# Tuning an antibody against a peroxiredoxin

The target is a thioredoxin-dependent peroxiredoxin from Betaproteobacteria: MQIDDFVAAATSGKTVKLSELRGKRVLVYFYPKDDTPGCTVEGMDFSRLYAEFQALNCEIFGVSRDSLSSHEKFKCKLEMPFELLSDPDEVLCKQFDVMKLKNSYGKEVMGVERSTFLFDEAGQLLQAWRGVKSAEHAQSVLDYLKSL

The starting binder is an antibody Fv, with heavy and light variable domains: VH: EVQLQESGPSLVKPSQTLSLTCSVTGDSVAASGWSWIRKFPGNKLEYMGYIDRDGSTYYHPSLKSRISITRDTSKNQYYLQLNSVTTEDTATYYCASQWDGVWGAGTTVTVSS VL: DIVLTQSPATLSVTPGDSVSLSCRASQSVYPLLHWYQQKSHESPRLLIKYATLRASGIPSRFSGSGSGTDFTLSINSVETEDFGMYFCQQLFKLPWTFGGGTKLEIK

Folding the sequences together gives this model.
Amino acid sequence: MQIDDFVAAATSGKTVKLSELRGKRVLVYFYPKDDTPGCTVEGMDFSRLYAEFQALNCEIFGVSRDSLSSHEKFKCKLEMPFELLSDPDEVLCKQFDVMKLKNSYGKEVMGVERSTFLFDEAGQLLQAWRGVKSAEHAQSVLDYLKSL
Amino acid sequence: EVQLQESGPSLVKPSQTLSLTCSVTGDSVAASGWSWIRKFPGNKLEYMGYIDRDGSTYYHPSLKSRISITRDTSKNQYYLQLNSVTTEDTATYYCASQWDGVWGAGTTVTVSS
Amino acid sequence: DIVLTQSPATLSVTPGDSVSLSCRASQSVYPLLHWYQQKSHESPRLLIKYATLRASGIPSRFSGSGSGTDFTLSINSVETEDFGMYFCQQLFKLPWTFGGGTKLEIK
Repeated sequence: MQIDDFVAAATSGKTVKLSELRGKRVLVYFYPKDDTPGCTVEGMDFSRLYAEFQALNCEIFGVSRDSLSSHEKFKCKLEMPFELLSDPDEVLCKQFDVMKLKNSYGKEVMGVERSTFLFDEAGQLLQAWRGVKSAEHAQSVLDYLKSL
Repeated sequence: EVQLQESGPSLVKPSQTLSLTCSVTGDSVAASGWSWIRKFPGNKLEYMGYIDRDGSTYYHPSLKSRISITRDTSKNQYYLQLNSVTTEDTATYYCASQWDGVWGAGTTVTVSS
Repeated sequence: DIVLTQSPATLSVTPGDSVSLSCRASQSVYPLLHWYQQKSHESPRLLIKYATLRASGIPSRFSGSGSGTDFTLSINSVETEDFGMYFCQQLFKLPWTFGGGTKLEIK
């Protein structure tokens, strides 16, 4: 997988474009759906650790297929210090290959596999975590970042 | 500001269907998830189920065979239907936001012959 | 089902006292726990969301702490309007469940 750039609508009236973030590490984490327990735990963990990520020159963005309006509520409710990217058309989800086919009693549905991607200061993909559990994940990403 | 108000009968006979309405103001019923919760005599609370933004539902396993939660976006309302009630369904019924901790004032329903 | 055990069942205090209410979960619910106040004939009022975050409009004398299985709601300098019932709710695993409540009453 090669990710040269992406652009997405973000909370706080922003647009995020990876190529405009050179000079910073960028962490992008994909989660299934706003408000759900796992997504809330992961979002709260990244929020709690955010100052430590910033100290390591790392920006964080969360991504799901939810609307921007849903993201604004979720960010406000959890007091998240970083922006959420809205991907309702699955453009980022497909680019990062995080959509997985699930079978639910004779109906095939596509869902987001919880995944995290770390880009270095030059915009090169440095590390990817796919199929992660929400608990403990943010800390493990921070530990990796500290090891560099 | 989101506000929720329950409406429906205060008395239902055993074996009948309990039908309640929740009127939502301050948000679109389609933009958020919504729950039904009941409080039994003796103050025990039971989460009955929800309807989510995409129309999908969850029902408490003990109620699964007799509960239905639906919505009407044009009226900005959502509904509880509980079939085949018994006296053990006597409770105060609340509508509530799924995630945000906003509740209606509740409506007391007595199931009695 | 995750069982939430609240203690004490009743807490009798004088206005101005500081109190702590306990909610213990039968398994970890992470910080996915809400605290509510319910006064007679009123809807439940969200006080603390996700264990530690004060809900909008809630006075600073209310605070929440804990994660995992042990959670505490603290009220610093109880005021007369604080008397009533307090419930915890876990939002980690369906069916979501509630504690049995703590009644805060005047001594």

Residues are numbered sequentially along each chain, not by an antibody scheme. All structures and binding changes here come from computation, not from the lab.

The target site has three parts. A charged loop carries Lys33, Asp34, Asp35 and Thr36. The helix that follows offers a largely nonpolar surface of Pro37, Thr40, Val41 and Met44, and another helix presents Lys73, Lys77 and Leu78. The heavy chain supplies the salt bridges, while the light chain does most of the packing against the helices.

## The heavy chain and the charged loop

True or false: heavy A31Q + heavy R53D would boost affinity for the target? False; predicted affinity falls far below that of the starting design. Heavy Ala31 only grazes target Lys73, but heavy Arg53 forms a salt bridge with target Asp35 and hydrogen bonds to the target's Ser70 and Asp34 backbone. The variant has no reliable pose. An aspartate facing two acidic residues is a plausible cause, though the mutations are not tested separately.

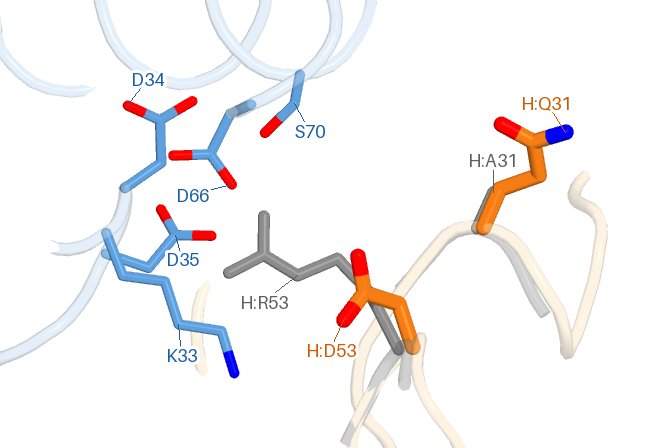
Heavy R53D + heavy A31Q overlaid on the earlier pose near target Lys33, Asp34, Asp35 and Ser70, with old side chains in gray, new ones in orange and target residues in blue. The close-ups each come from a single predicted structure, whose polar contacts are dashed; the discussion ignores those that don't recur across predictions.

How does heavy R53Y + light L32T fare against the current lead, still the starting design? It is predicted to fare much worse. Tyrosine cannot reproduce the arginine's salt bridge, and threonine is smaller and more polar than light Leu32, which rests on target Pro37, Thr40 and Val41. Either loss could explain why the antibody can no longer be placed with confidence.

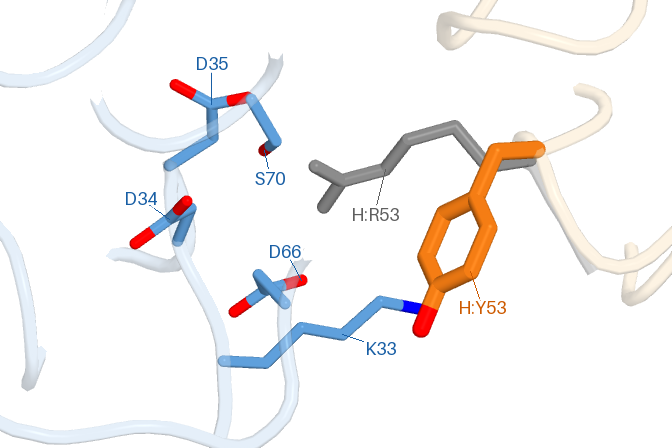
Heavy R53Y overlaid on the earlier pose, beside target Lys33, Asp34, Asp35 and Ser70.

Does heavy D52N + light F92R make the antibody less effective at binding? Yes, far less effective in the prediction. Asparagine removes the charge that pairs heavy Asp52 with target Lys33. Arginine adds a charge beside a nonpolar surface, where light Phe92 brushes target Pro37. No dependable pose emerges, and either mutation may be responsible.

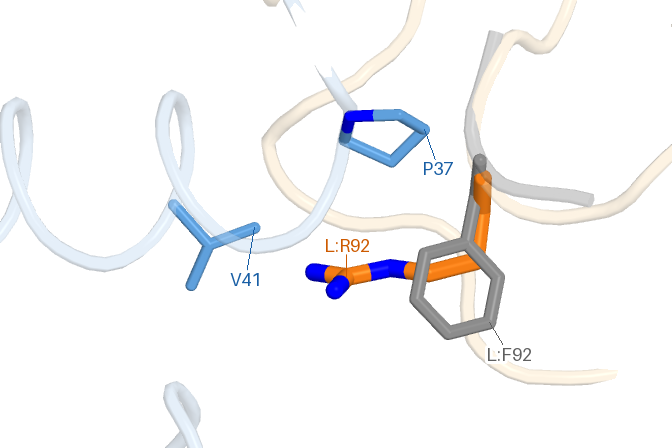
Light F92R overlaid on the earlier pose, near target Pro37 and Val41.

True or false: heavy D54E would raise affinity? False; computed affinity drops sharply. Heavy Asp54 also forms a salt bridge with target Lys33. Glutamate keeps the charge and adds one methylene group, yet the binding geometry becomes uncertain. This suggests that charge alone is not enough here, and that the side chain's length matters.

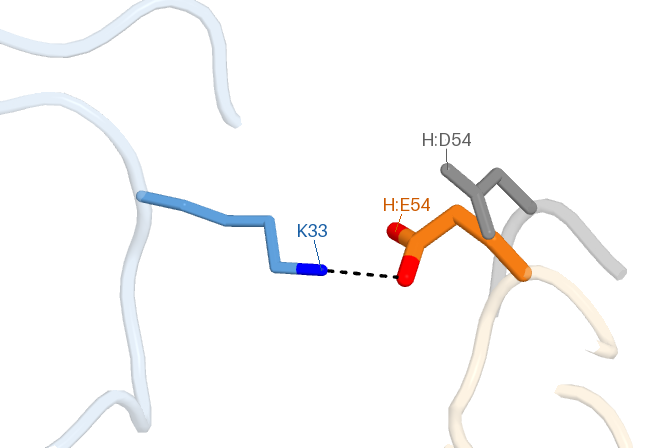
Heavy D54E beside target Lys33.

## Around the two helices

How does heavy A31S + light P31Q compare with the current lead? It is predicted to fare better, and both mutations carry forward. Heavy Ser31 skims target Lys73 just as the alanine does. Light Gln31 keeps the proline's packing against target Met44, and its longer, polar side chain adds a hydrogen bond to target Asp45.

Elsewhere, heavy Trp99 gains a hydrogen bond to the backbone of target Asp35, and light Leu53 gains contact with target Glu79. The glutamine looks the likelier contributor, but no variant isolates it.

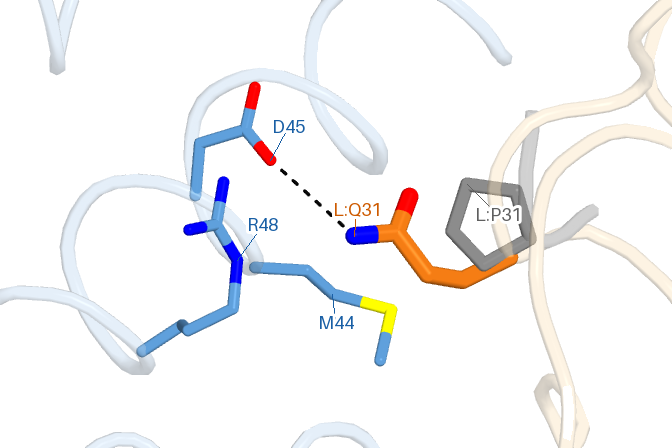
Light P31Q with target Met44, Asp45 and Arg48.

Does light Y30E + light L53M weaken binding? Yes, modelled binding is much weaker. Light Tyr30 lies against target Val41 and Ala135, and light Leu53 against target Leu78 and Glu79. The variant gives no trustworthy pose. Glutamate may suit the tyrosine's nonpolar partners poorly, and flexible methionine may fit less snugly than leucine.

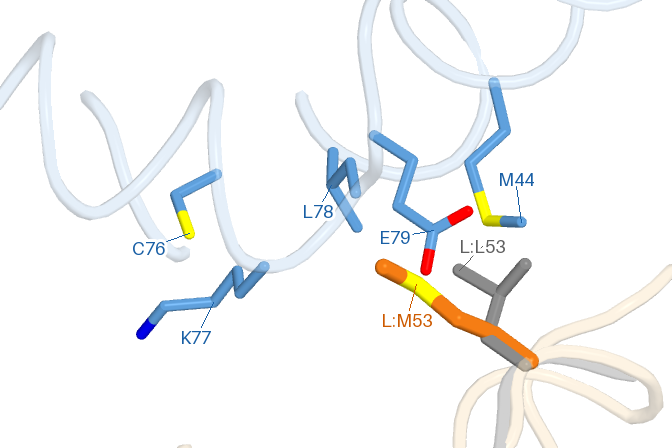
Light L53M overlaid on the earlier pose, near target Met44, Lys77, Leu78 and Glu79.

True or false: light Y50F would boost affinity? True; predicted affinity goes up, and this variant becomes the current lead. Both rings sit against target Thr40, Met44, Lys77 and Leu78, and the only chemical difference is the tyrosine's hydroxyl. These largely nonpolar surroundings probably favor a ring with no polar group to bury. Heavy Trp99 also picks up contact with target Thr40.

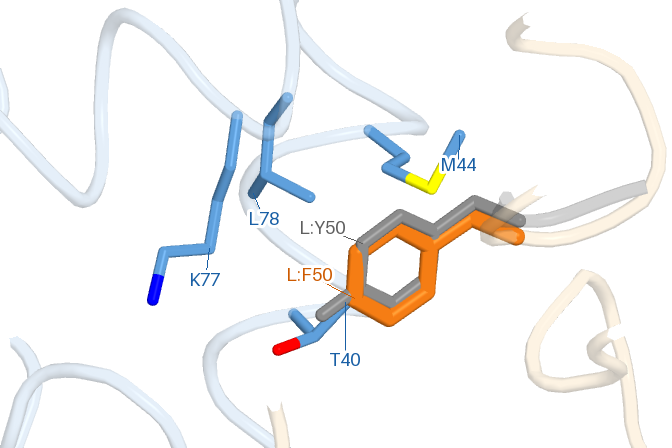
Light Y50F among target Thr40, Met44, Lys77 and Leu78.

How does heavy A30S fare beside the current lead? About equally in the prediction, so it is not kept. Neither alanine nor serine makes a lasting contact with the target, which presumably leaves the added hydroxyl little to contribute.

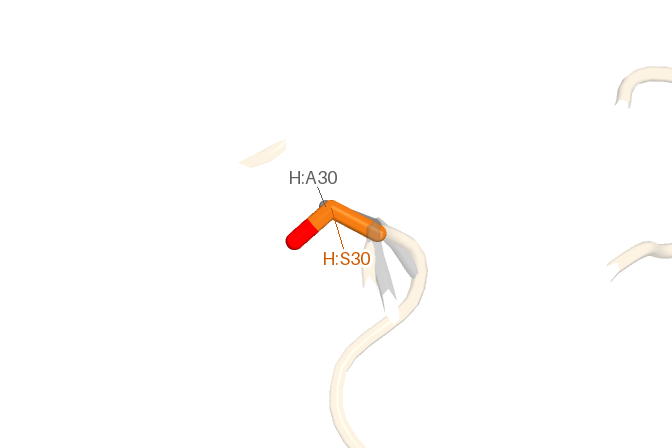
Heavy A30S, with no target residue close enough to be drawn.

Does light F92L make the antibody less effective? No; it is predicted to be about equally effective, and phenylalanine stays. In the current lead, light Phe92 leans on target Val41, whereas leucine only brushes target Pro37 and Val41. A somewhat smaller hydrophobic side chain seems adequate here.

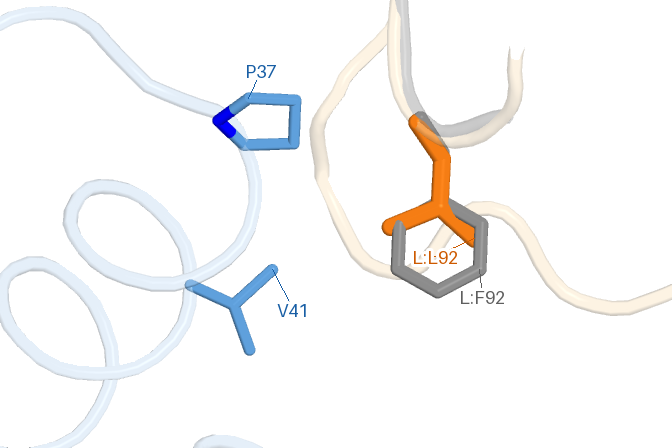
Light F92L near target Pro37 and Val41.

True or false: light Y30H would increase affinity? False; computed affinity stays about level, and the current lead is unchanged. Histidine keeps the tyrosine's packing against target Val41 but loses target Ala135. Covering the valine with a ring may be the more important part of this position's job.

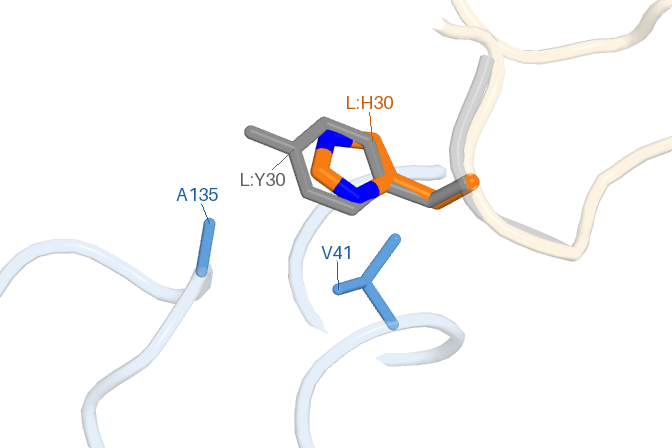
Light Y30H with target Val41 and Ala135.

How does light L32Y measure up to the current lead? It is predicted to fare far worse. Light Leu32 nestles against target Pro37, Thr40 and Val41, and with tyrosine there the antibody finds no convincing placement. The larger, rigid ring probably cannot fit so close to the helix. The earlier threonine variant is consistent with a need for a medium-sized hydrophobic residue, although it carries a second mutation.

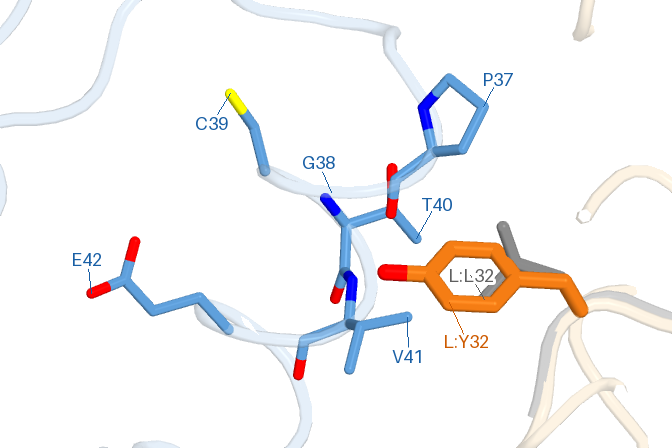
Light L32Y overlaid on the earlier pose, along the target stretch from Pro37 to Glu42.

## Heavy CDR2 and light CDR1

Does heavy R53L + light Y30R weaken binding? Yes, predicted binding is far weaker. In the current lead, heavy Arg53 lies along target Lys33 despite their like charges and hydrogen bonds to the backbone of target Asp34. The variant adopts a different pose, in which heavy Leu53 touches target Pro32, Lys33 and Thr36 without that bond.

Light Arg30 leaves the tyrosine's partners, target Val41 and Ala135, to lie against target Met44 and hydrogen bond to the backbone of target Glu79. These new contacts apparently do not make up for the arrangement they replace.

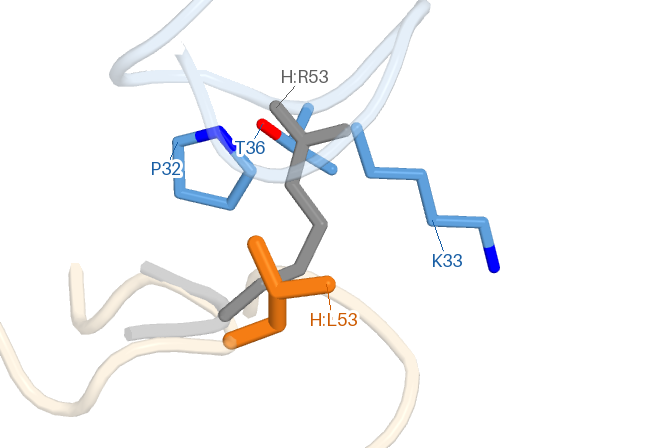
Heavy R53L near target Pro32, Lys33 and Thr36, with the old binder overlaid on the new pose.

True or false: heavy R53Q + light Q31A would improve affinity? False; modelled affinity falls steeply. Glutamine is neutral and shorter than arginine, so it may not reach the backbone of target Asp34. Alanine cannot make light Gln31's hydrogen bond to target Asp45 and offers less surface to target Met44. The pose is too uncertain to show which loss matters more.

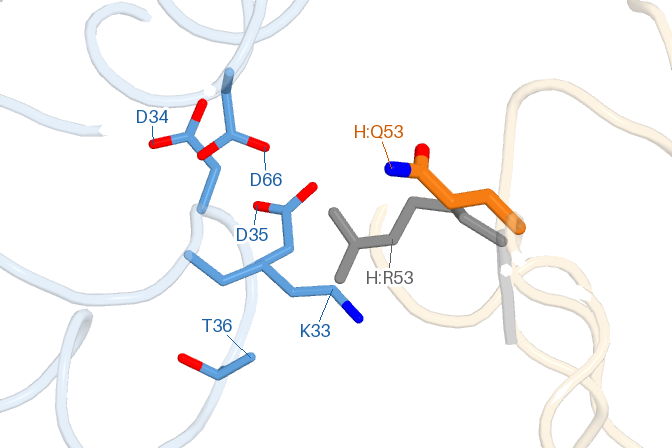
Heavy R53Q overlaid on the earlier pose, near target Lys33, Asp34, Asp35 and Thr36.

How does heavy D52E fare against the current lead? Much worse, by the prediction. The aspartate's salt bridge to target Lys33 disappears, and glutamate finds no stable target partner. Next door, heavy Arg53 loses its hydrogen bond to the backbone of target Asp34, and its charge no longer sits near target Lys33. Heavy Trp99 also loses contact with target Thr40. The extra length seems to disturb how the surrounding loop sits.

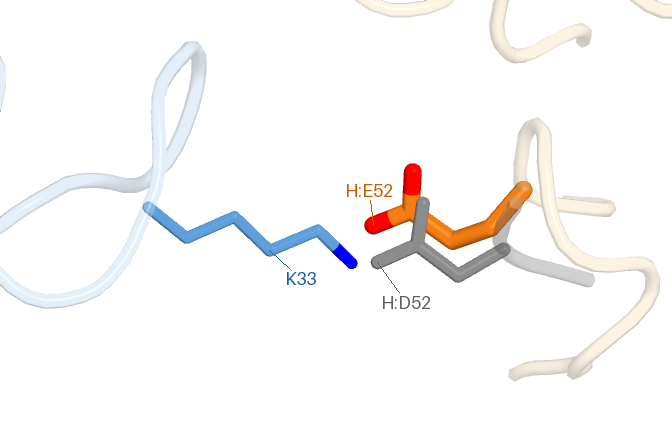
Heavy D52E beside target Lys33.

## Light CDR3 and target Pro37

Does light W96Q make the antibody less effective at binding? No, it is predicted to be more effective, and the variant becomes the current lead. Light Trp96 only grazes target Pro37, and glutamine makes no consistent target contact. However, light Phe92 now settles against that proline. Removing the bulky indole may give the loop room to adjust, though the glutamine's own contacts do not explain the gain.

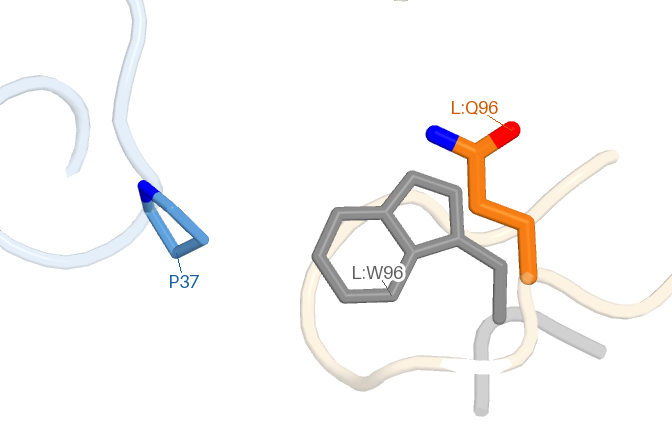
Light W96Q near target Pro37.

True or false: light F92P would boost affinity? False; predicted affinity goes down, so phenylalanine stays. Like the ring it replaces, proline rests on target Pro37. Meanwhile, light Leu32 gains contact with target Val41, and light Tyr30 loses target Ala135. That trade does not clearly explain the decline, which may reflect proline's smaller surface or its constraint on the backbone.

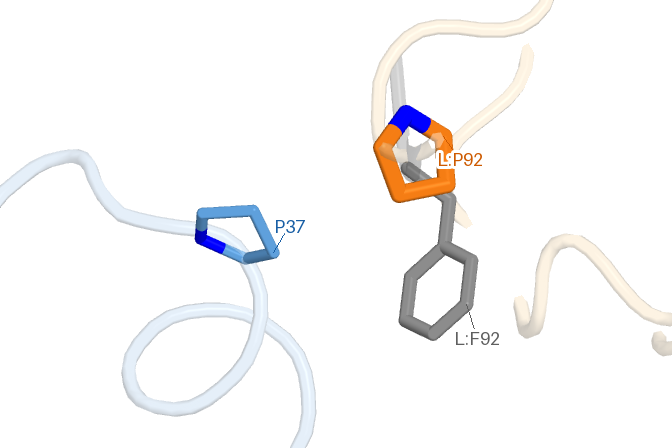
Light F92P beside target Pro37.

## What this target wants from a binder

The best design combines heavy A31S + light P31Q + light Y50F + light W96Q. Its interface is modelled with confidence, and it is predicted to bind far better than the starting antibody.

Its sequence is: VH: EVQLQESGPSLVKPSQTLSLTCSVTGDSVASSGWSWIRKFPGNKLEYMGYIDRDGSTYYHPSLKSRISITRDTSKNQYYLQLNSVTTEDTATYYCASQWDGVWGAGTTVTVSS VL: DIVLTQSPATLSVTPGDSVSLSCRASQSVYQLLHWYQQKSHESPRLLIKFATLRASGIPSRFSGSGSGTDFTLSINSVETEDFGMYFCQQLFKLPQTFGGGTKLEIK

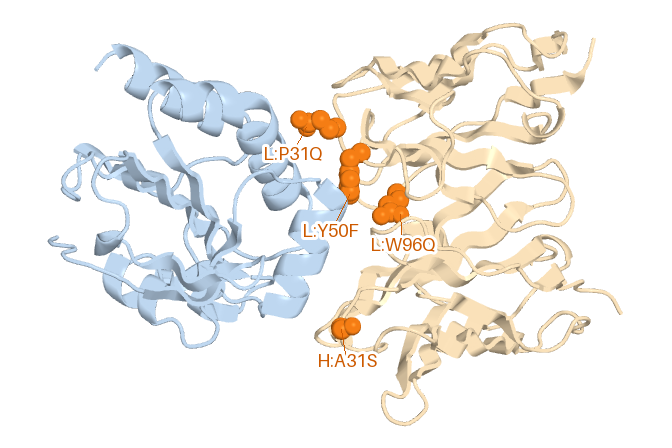
The whole final complex, with the target in pale blue, the binder in pale orange and side chains that differ from the start as orange spheres.

On the helices, the predictions favor closely fitted hydrophobic side chains: light Leu32 on target Pro37 and Thr40, light Phe50 among target Thr40, Met44, Lys77 and Leu78, and light Leu53 on target Leu78 and Glu79. Light Gln31 adds a polar link to target Asp45. There is some freedom at light position 30, which accepts tyrosine or histidine, and at light position 92, where leucine matches phenylalanine in an earlier lead. At light position 96, glutamine is favored over bulky tryptophan.

At the charged loop, the favored design keeps heavy Arg53 hydrogen bonded to the backbone of target Asp34 and Asp35, with heavy Trp99 covering target Asp35, Thr36 and Pro37. Every variant that replaces the arginine is predicted to bind far worse, though each carries another mutation. Heavy positions 52 and 54 favor aspartate over glutamate, even though their salt bridges to target Lys33 are not among the final contacts. On the second helix, heavy Asp27 and Asp100 pair with target Lys73 and Lys77, respectively, and light Lys49 bonds to the latter's backbone. Like heavy Trp99, these three are never mutated, so their importance is inferred from contacts alone.

The predictions argue against lengthening heavy Asp52 or Asp54, putting a large ring at light position 32, or placing proline at light position 92. More tentatively, since the evidence comes from paired mutations, they also discourage charged side chains facing the target's nonpolar Pro37 and Val41.